# Reshaping a nanobody against a BrnT family toxin

The surface covered by this nanobody, on a BrnT family toxin from Paracoccaceae, centred on a helical stretch flanked by loops and strands. It offered hydrophobic side chains, several aspartates and exposed backbone groups.

Target sequence: MTRLFTWDETKRLKTLEKHGLDFLDVISIFAADHLIIPARSDAEDRFAAIADWNGIMVAVFFTIRGDTTRIITARRARRHERNLYQTLYTRRDQENGIPH

Starting nanobody: EVQLLESGGGEVQPGGSLRLSCAASGFTFSDAIMSWYRQAPGKQREWVSVISLTGNTNYAESVKGRFTISRDNAKNTLYLQMSSLRAEDTAVYYCAKLEFGLGSAPGGRANYWGQGTLVTVKP

Backbone model:
């Protein structure tokens, strides 16, 4: 079956155990409010999607391979990442009345 | 061809309830990440709720505790149960199906949209 998302199953289980974040659930942020920022990568273009998932700010790391998004890992967002998200979704509405 | 048809909108008093439905066809519904968006007059479309492939849900802060998203995979239907409605909930509500891989943007996100159903909460 062709899927929009792929990942390493061992990494999914490790991430779930370590951070309480299941790739099967957190990829839903792509269908919700989120902010995409570049992430460091020596070998490929990597990105982080920052979003609120059930009251927890998360960072979901991914790369694009053709029509498929490969999920690399996920963790709770750090302070800088949370600040960027808040600026986009809180102050932008107030400043011009139009979300992004 | 993907088709999404919203229904269930109408006029309601503050504090009232409505249940929106979205009939879906043209894709394998159980494989799709589905969401609701809304657009109030003079504002941009905003995210309301999402339901994951495993049935877990999330909500915009403005609707948490008042709205419930659900799906019936046997009927290919997405629902939004709205309760404790307020005047600021007045909007056209859209069913959305996540489509990935369209365009060149990193993590490119495109939604297929329905036509919308109008919810009016009288002041």
């Amino acid at each position: 079956m062709t899927r929009l998302f792929t990942w390493d199953e061992t990494k999914r289980l490790k991430t779930l155990e370590k951070h309480g974040l299941d790739f099967l659930d957190v990829i839903s942020i792509f269908a919700a409010d989120h902010l995409i920022i570049p992430a460091r990568s020596d070998a490929e273009d990597r990105f982080a999607a920052i979003a609120d998932w059930n009251g927890i700010m998360v960072a979901v790391f991914f790369t694009i391979r053709g029509d498929t998004t490969r999920i690399i890992t996920a963790r709770r967002a750090r302070r800088h990442e949370r600040n960027l998200y808040q600026t986009l979704y809180t102050r932008r509405d107030q400043e011009n009345g139009i979300p992004h | 061809e993907v088709q999404l048809l919203e229904s269930g909108g109408g006029e309601v008093q503050p504090g009232g309830s409505l249940r929106l439905s979205c009939a879906a066809s043209g894709f394998t519904f159980s494989d799709a990440i589905m969401s609701w968006y809304r657009q109030a007059p003079g504002k941009q479309r905003e995210w309301v709720s999402v339901i994951s492939l495993t049935g877990n849900t999330n909500y915009a802060e403005s609707v948490k505790g008042r709205f419930t998203i659900s799906r019936d995979n046997a009927k290919n239907t997405l629902y939004l149960q709205m309760s404790s409605l307020r005047a600021e909930d007045t909007a056209v509500y859209y069913c959305a199906k996540l489509e990935f891989g369209l365009g060149s943007a990193p993590g490119g996100r495109a939604n297929y949209w329905g036509q919308g159903t109008l919810v009016t909460v009288k002041p």

All structures and changes in binding were computed, and none was checked by experiment. Each step was compared with the parent, the best design up to that point. Numbering is sequential along each chain, not by an antibody scheme, and residues belong to the nanobody unless marked as the target's.

## The framework and CDR2

Step 1 was S35->W, and the prediction was a large loss in affinity. S35 had hydrogen-bonded to the backbone of target A31, whereas the variant could not be placed reliably. Tryptophan probably needed more room than a site so close to the target's main chain allowed.

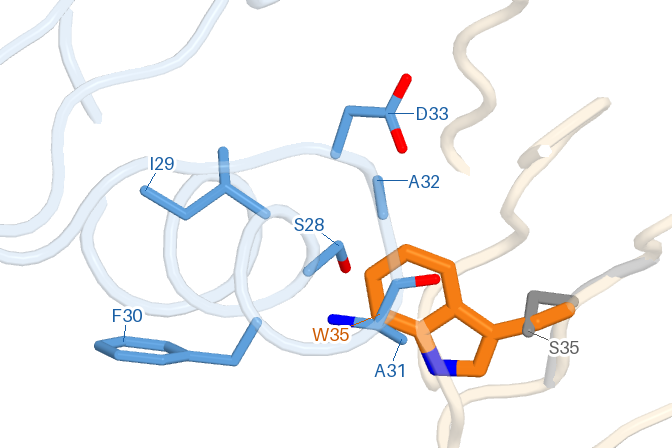
S35->W overlaid on the parent's pose near target F30, A31 and A32, with the old side chain gray, the new one orange and target residues blue. Each close-up shows one of several predicted models, with close polar atoms joined by dashes; a bond that most other predictions lack is treated as absent in the text.

In step 2, S52->N/L53->N yielded a binder predicted to grip far less firmly than the parent. S52 had hydrogen-bonded to target D25, and L53 had grazed target L24 and S28. No dependable complex emerged, so extra bulk at 52 and lost hydrophobicity at 53 both remained possible causes.

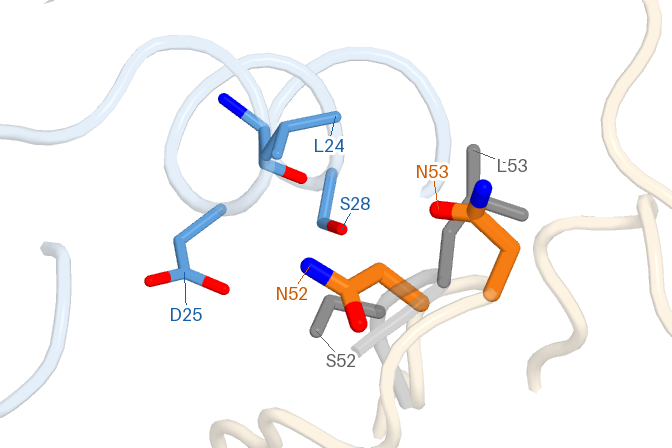
S52->N/L53->N overlaid near target L24, D25 and S28.

Predicted binding after step 3, I51->Y/T57->V, was essentially unchanged. The nanobody shifted, Y51 lost the isoleucine's faint contact with target S28, and V57 brushed target W53 and N54 where threonine had brushed only the latter. Neither side chain seemed to contribute much, and the parent was retained.

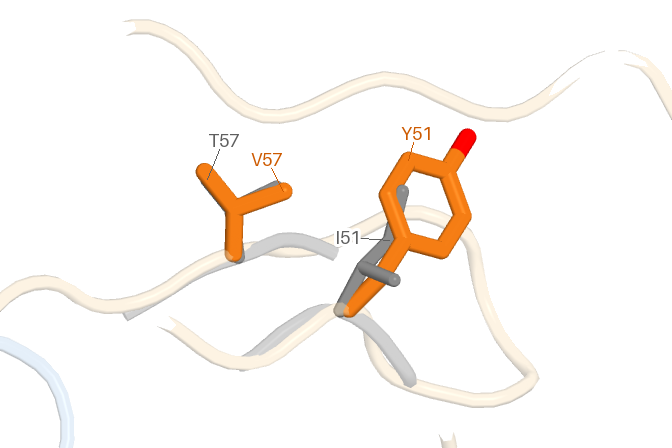
I51->Y/T57->V, with no target residue near enough to be drawn.

## CDR3 near the target's N-terminus

Carrying E99->D in step 4, the modelled complex appeared more stable than the parent. E99 had made no lasting contact, and D99, equally charged but one carbon shorter, only grazed target L4. So light a touch did not explain the gain. D99 was carried forward.

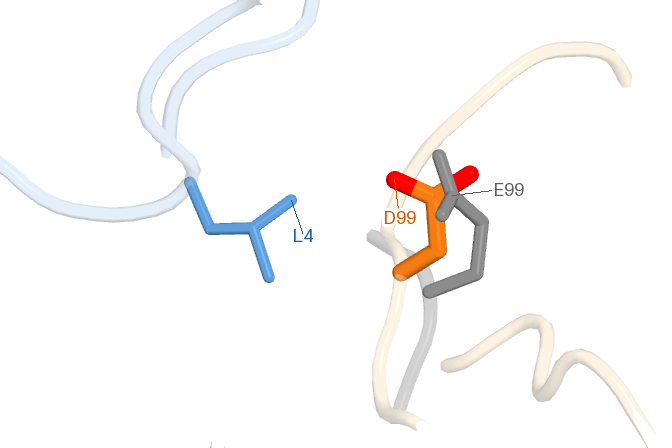
E99->D beside target L4.

## Around target D25 and S28

For step 5, S52->A/S104->G, the computed verdict was a probable gain in affinity. Position 52 traded its hydrogen bond to target D25 for packing against target W53, and T54 gained packing on target D25. Position 104 had no steady contact either way. A methyl group plausibly suited the aromatic neighbour, though this step alone could not divide the credit. Both substitutions were kept.

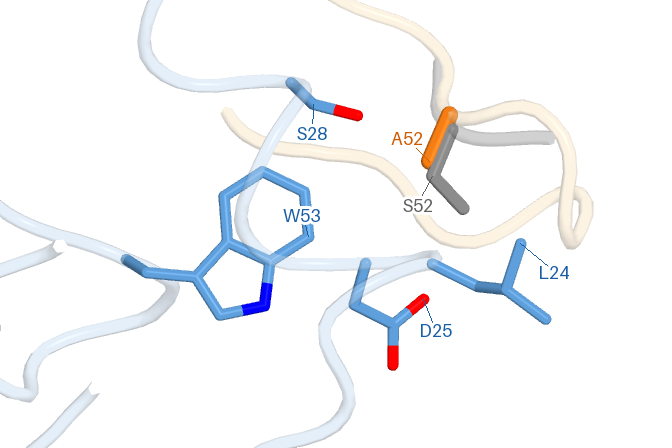
S52->A among target L24, D25, S28 and W53.

The reversal A52->S, in step 6, gave a binder expected to hold on far less firmly. Serine did not recover its hydrogen bond and merely skimmed target L24, D25 and S28. Although I33 and S35 gained contacts, T54 lost its packing on target D25, and T57 lost a backbone hydrogen bond to target N54. This isolated alanine's value in the parent and suggested that it helped seat the whole loop. A52 stayed.

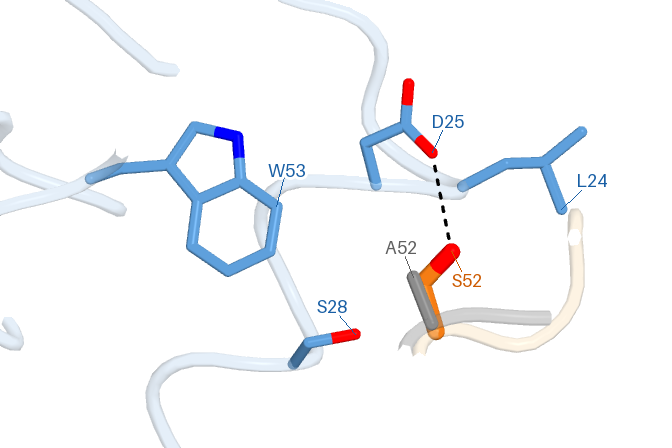
A52->S among target L24, D25, S28 and W53.

Computed binding after step 7, N56->G, was sharply reduced. N56 had both packed against and hydrogen-bonded to target D25, and the variant had no trustworthy placement. Glycine removed the amide and may also have loosened the loop, so N56 was retained.

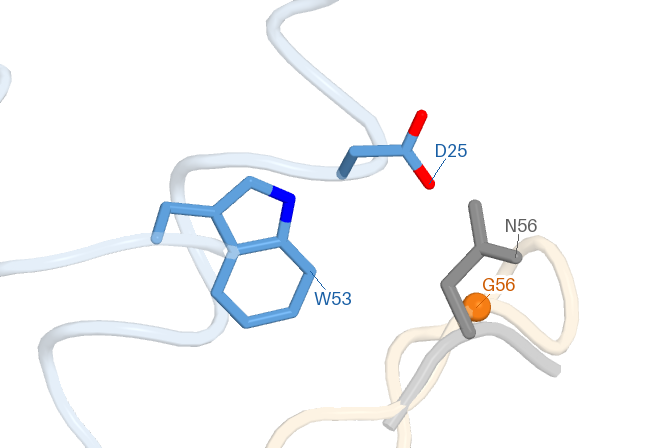
N56->G near target D25 and W53.

With I33->Y in step 8, the predicted complex looked much less stable. I33, in CDR1, had rested on target I27 and S28. The variant's position was uncertain, but a long aromatic side chain probably did not fit against the helix. The parent stood.

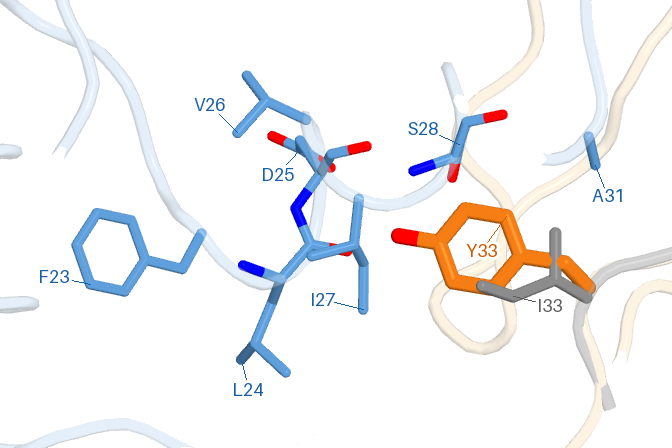
I33->Y overlaid near target L24, I27, S28 and A31.

## CDR3 beside target A31

Step 9, N111->F, probably made no real difference to predicted affinity. N111 had lacked a steady partner, while F111 packed against target A31. S35 also gained a hydrogen bond to that residue's backbone, V50 packed on target A32, and R109 on target H34. Added contacts thus did not guarantee a better design, and the substitution was not adopted at this step.

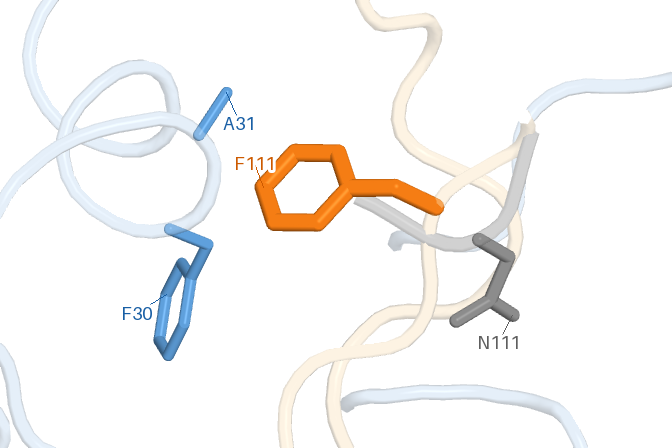
N111->F beside target F30 and A31.

## The CDR2 and CDR3 loops

In step 10, A52->L/P106->L produced a binder modelled to grip far more weakly. A52 had nestled against target W53, while P106 had no regular contact. No convincing complex was found. Crowding at 52 was a plausible cause, though losing proline's rigidity could also have mattered. Neither change was kept.

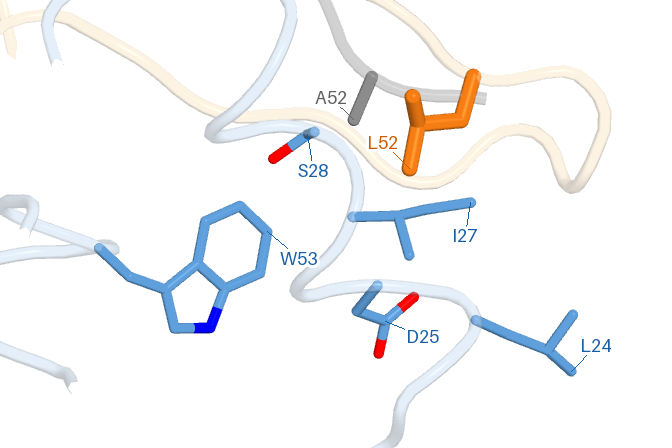
A52->L among target L24, D25, I27, S28 and W53.

Predicted binding after step 11, A52->L/N56->D, fell steeply. Both positions had touched the target, A52 at its W53 and N56 at its D25, and the variant could not be positioned with confidence. Leucine may have been too large, and the new aspartate may have repelled target D25. The pair was dropped.

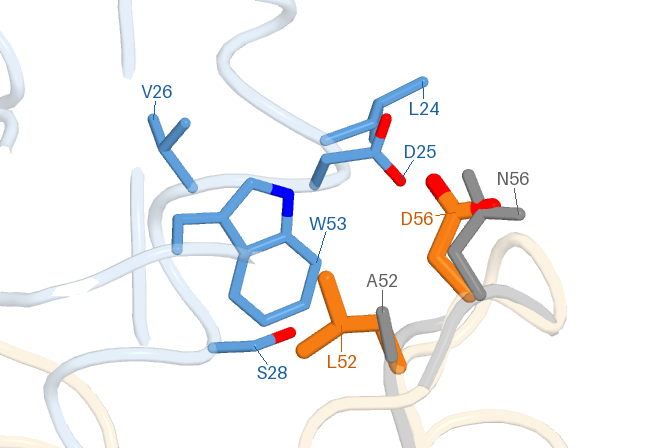
A52->L/N56->D overlaid near target D25, S28 and W53.

Carrying A52->H/R109->L in step 12's place on these two loops came later; step 12 itself was N58->A/F100->I, whose modelled complex appeared far less stable. N58 had hydrogen-bonded to the backbone of target D52 and N54 and packed on target W53 and N54. F100 had lain against target L4, D67 and T68. With no reliable structure, the loss of the amide could not be separated from that of the ring. Both original residues stayed.

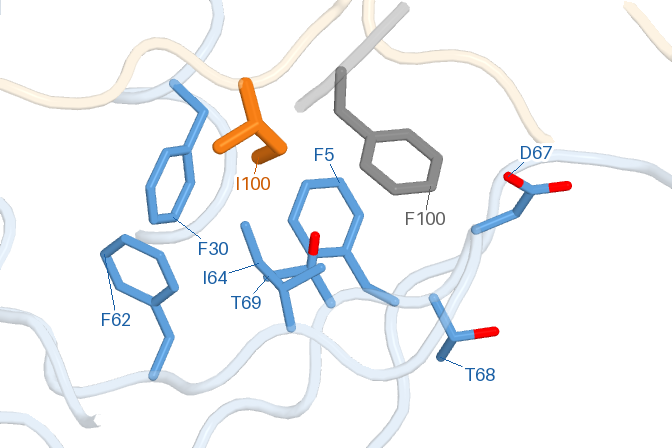
F100->I near target F5, F30, D67, T68 and T69.

For step 13, A52->H/R109->L, the prediction was a heavy loss in affinity. In the parent, A52 had packed on target W53 and R109 had only brushed target F30. The variant's contacts were unresolved. Histidine may have overfilled the alanine's site, but the pairing prevented a verdict on either substitution, and the parent remained.

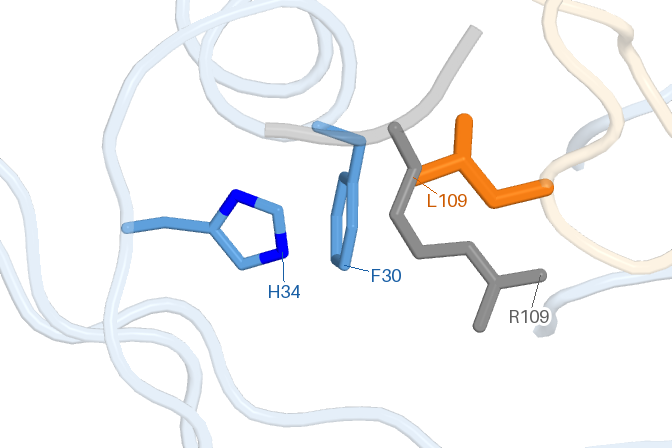
R109->L overlaid near target F30 and H34.

Step 14, A52->L/G107->Y, yielded a binder expected to grip much less firmly. G107 had made no persistent contact, and the alanine facing target W53 was again enlarged. No credible binding arrangement emerged, and the pair was discarded. L52 had now fared badly with three different partners, which pointed to a size limit.

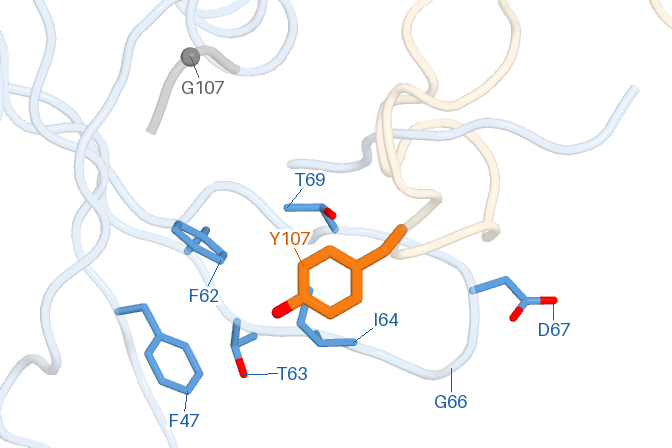
G107->Y overlaid near target F62, I64, D67 and T69.

Modelled binding after step 15, N56->D/G108->A, was greatly reduced. N56 had bonded to target D25, and G108 had lightly touched target F30 and H34. The variant had no well-defined placement and was set aside. Unlike asparagine, a charged aspartate side chain could not donate a hydrogen bond to target D25, a likely problem, although A108 may have contributed.

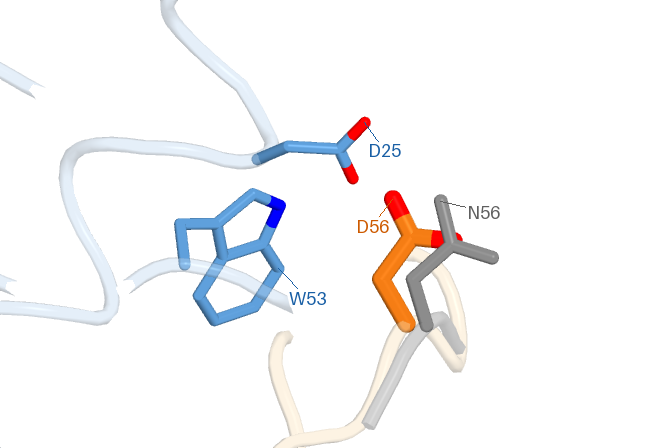
N56->D overlaid near target D25 and W53.

With N58->R/G107->F in step 16, the computed complex seemed far less stable. G107 had no steady partner, whereas N58 had held the backbone of target D52 and N54. The new contacts could not be established, but a long arginine probably could not mimic the short amide's geometry. The parent was unchanged.

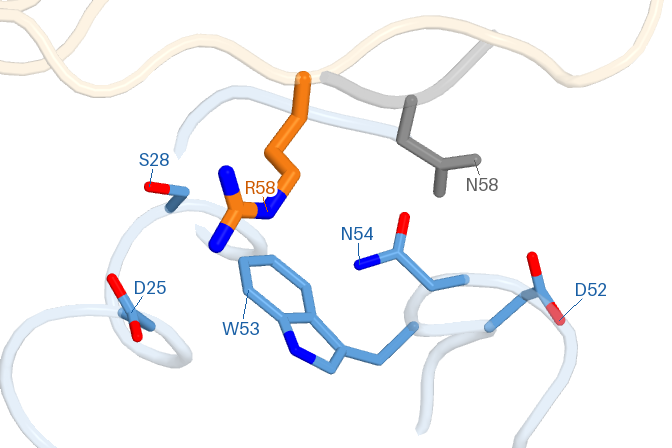
N58->R near target D52, W53 and N54.

## The patches around target F30 and W53

Step 17, L98->Q, came out as a large predicted loss in affinity. L98 had packed against target L4, F5, F30 and A31. Glutamine kept the last two and hydrogen-bonded to the backbone of target F30, but the nanobody moved. Despite gains at S35 and V50, Y37 lost its hydrogen bond to target A31 and F100 left target L4. A new polar bond apparently could not replace broad hydrophobic packing, so L98 stayed.

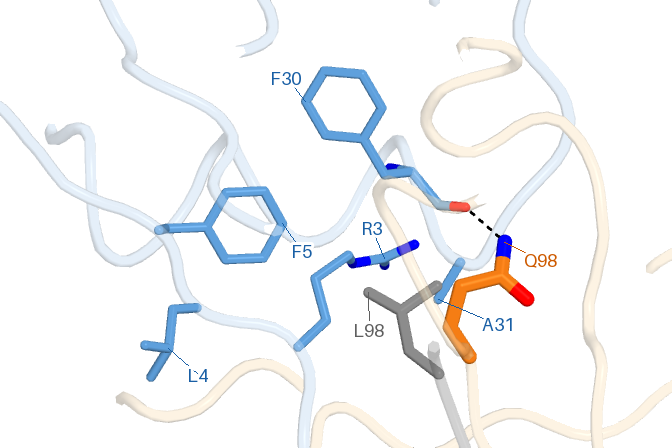
L98->Q against target L4, F5, F30 and A31.

In step 18, N58->S/L102->V gave a binder predicted to hold far less tightly. Serine still packed on target W53 and bonded to the backbone of target N54, but no longer to that of target D52. The binder shifted, and T57 lost its backbone bond to target N54. Position 102 had no stable contact in either form, making the shortened residue 58 the likelier cause. Neither substitution was kept.

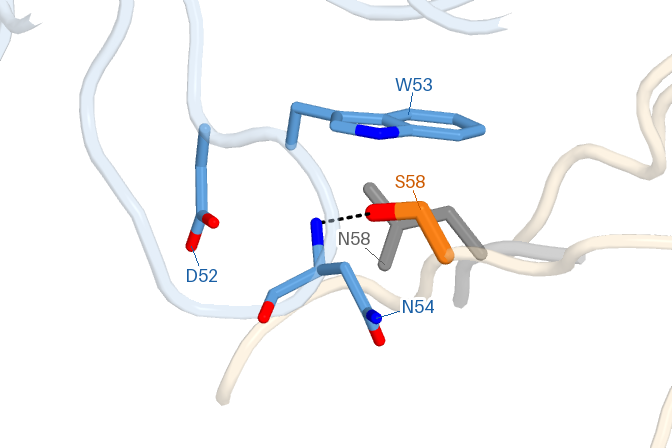
N58->S beside target D52, W53 and N54.

Predicted binding after step 19, R109->L/N111->F, was improved. Where arginine had only brushed target F30, L109 packed against target L4, F5 and F30. F111 again met target A31, S35 bonded to that residue's backbone, and F100 gained packing on target R3. Since F111 alone had been neutral, leucine's fit to the hydrophobic patch probably made the difference, though it may have needed F111 beside it. Both were kept.

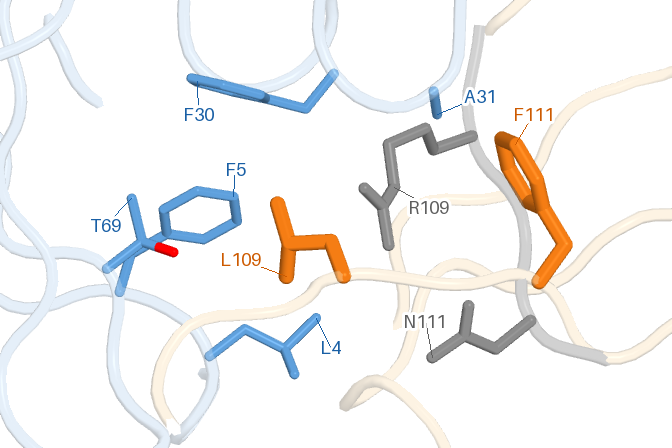
R109->L/N111->F near target L4, F5, F30 and A31, with the old binder overlaid on the new pose.

## What this surface favored

The best design carried S52->A/E99->D/S104->G/R109->L/N111->F. It was predicted to bind far better than the starting nanobody, with a confidently modelled interface.

Final sequence: EVQLLESGGGEVQPGGSLRLSCAASGFTFSDAIMSWYRQAPGKQREWVSVIALTGNTNYAESVKGRFTISRDNAKNTLYLQMSSLRAEDTAVYYCAKLDFGLGGAPGGLAFYWGQGTLVTVKP

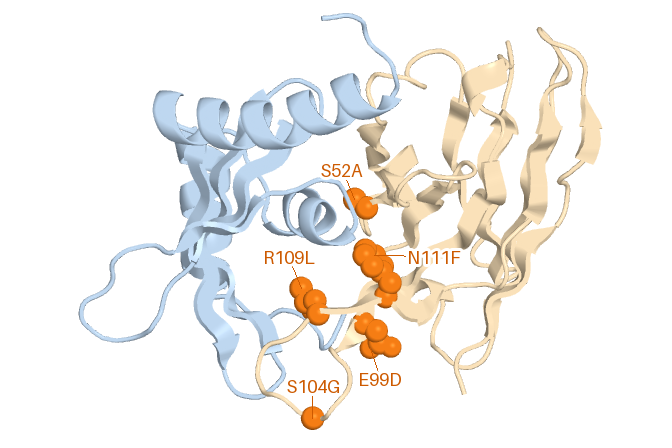
The whole final complex, with the target pale blue, the binder pale orange and the side chains that differ from the start as orange spheres.

The predictions favored hydrophobic CDR3 side chains over target L4, F5, F30 and A31: leucines at 98 and 109, accompanied by F100 and F111. In CDR2 they favored a small alanine at 52 against target W53, asparagine at 56 to bond with target D25, and asparagine at 58 to bridge the backbone of target D52 and N54. Against the central stretch of the target, I33 and S35 were preferred to the large aromatics tried there.

The changes to avoid, by these predictions, were added bulk at 33, 35 or 52, a return to serine at 52, glycine or a negative charge at 56, and polar glutamine at 98. Replacing N58 also looked costly, although that evidence, like that for bulk at 52 and charge at 56, came only from paired substitutions.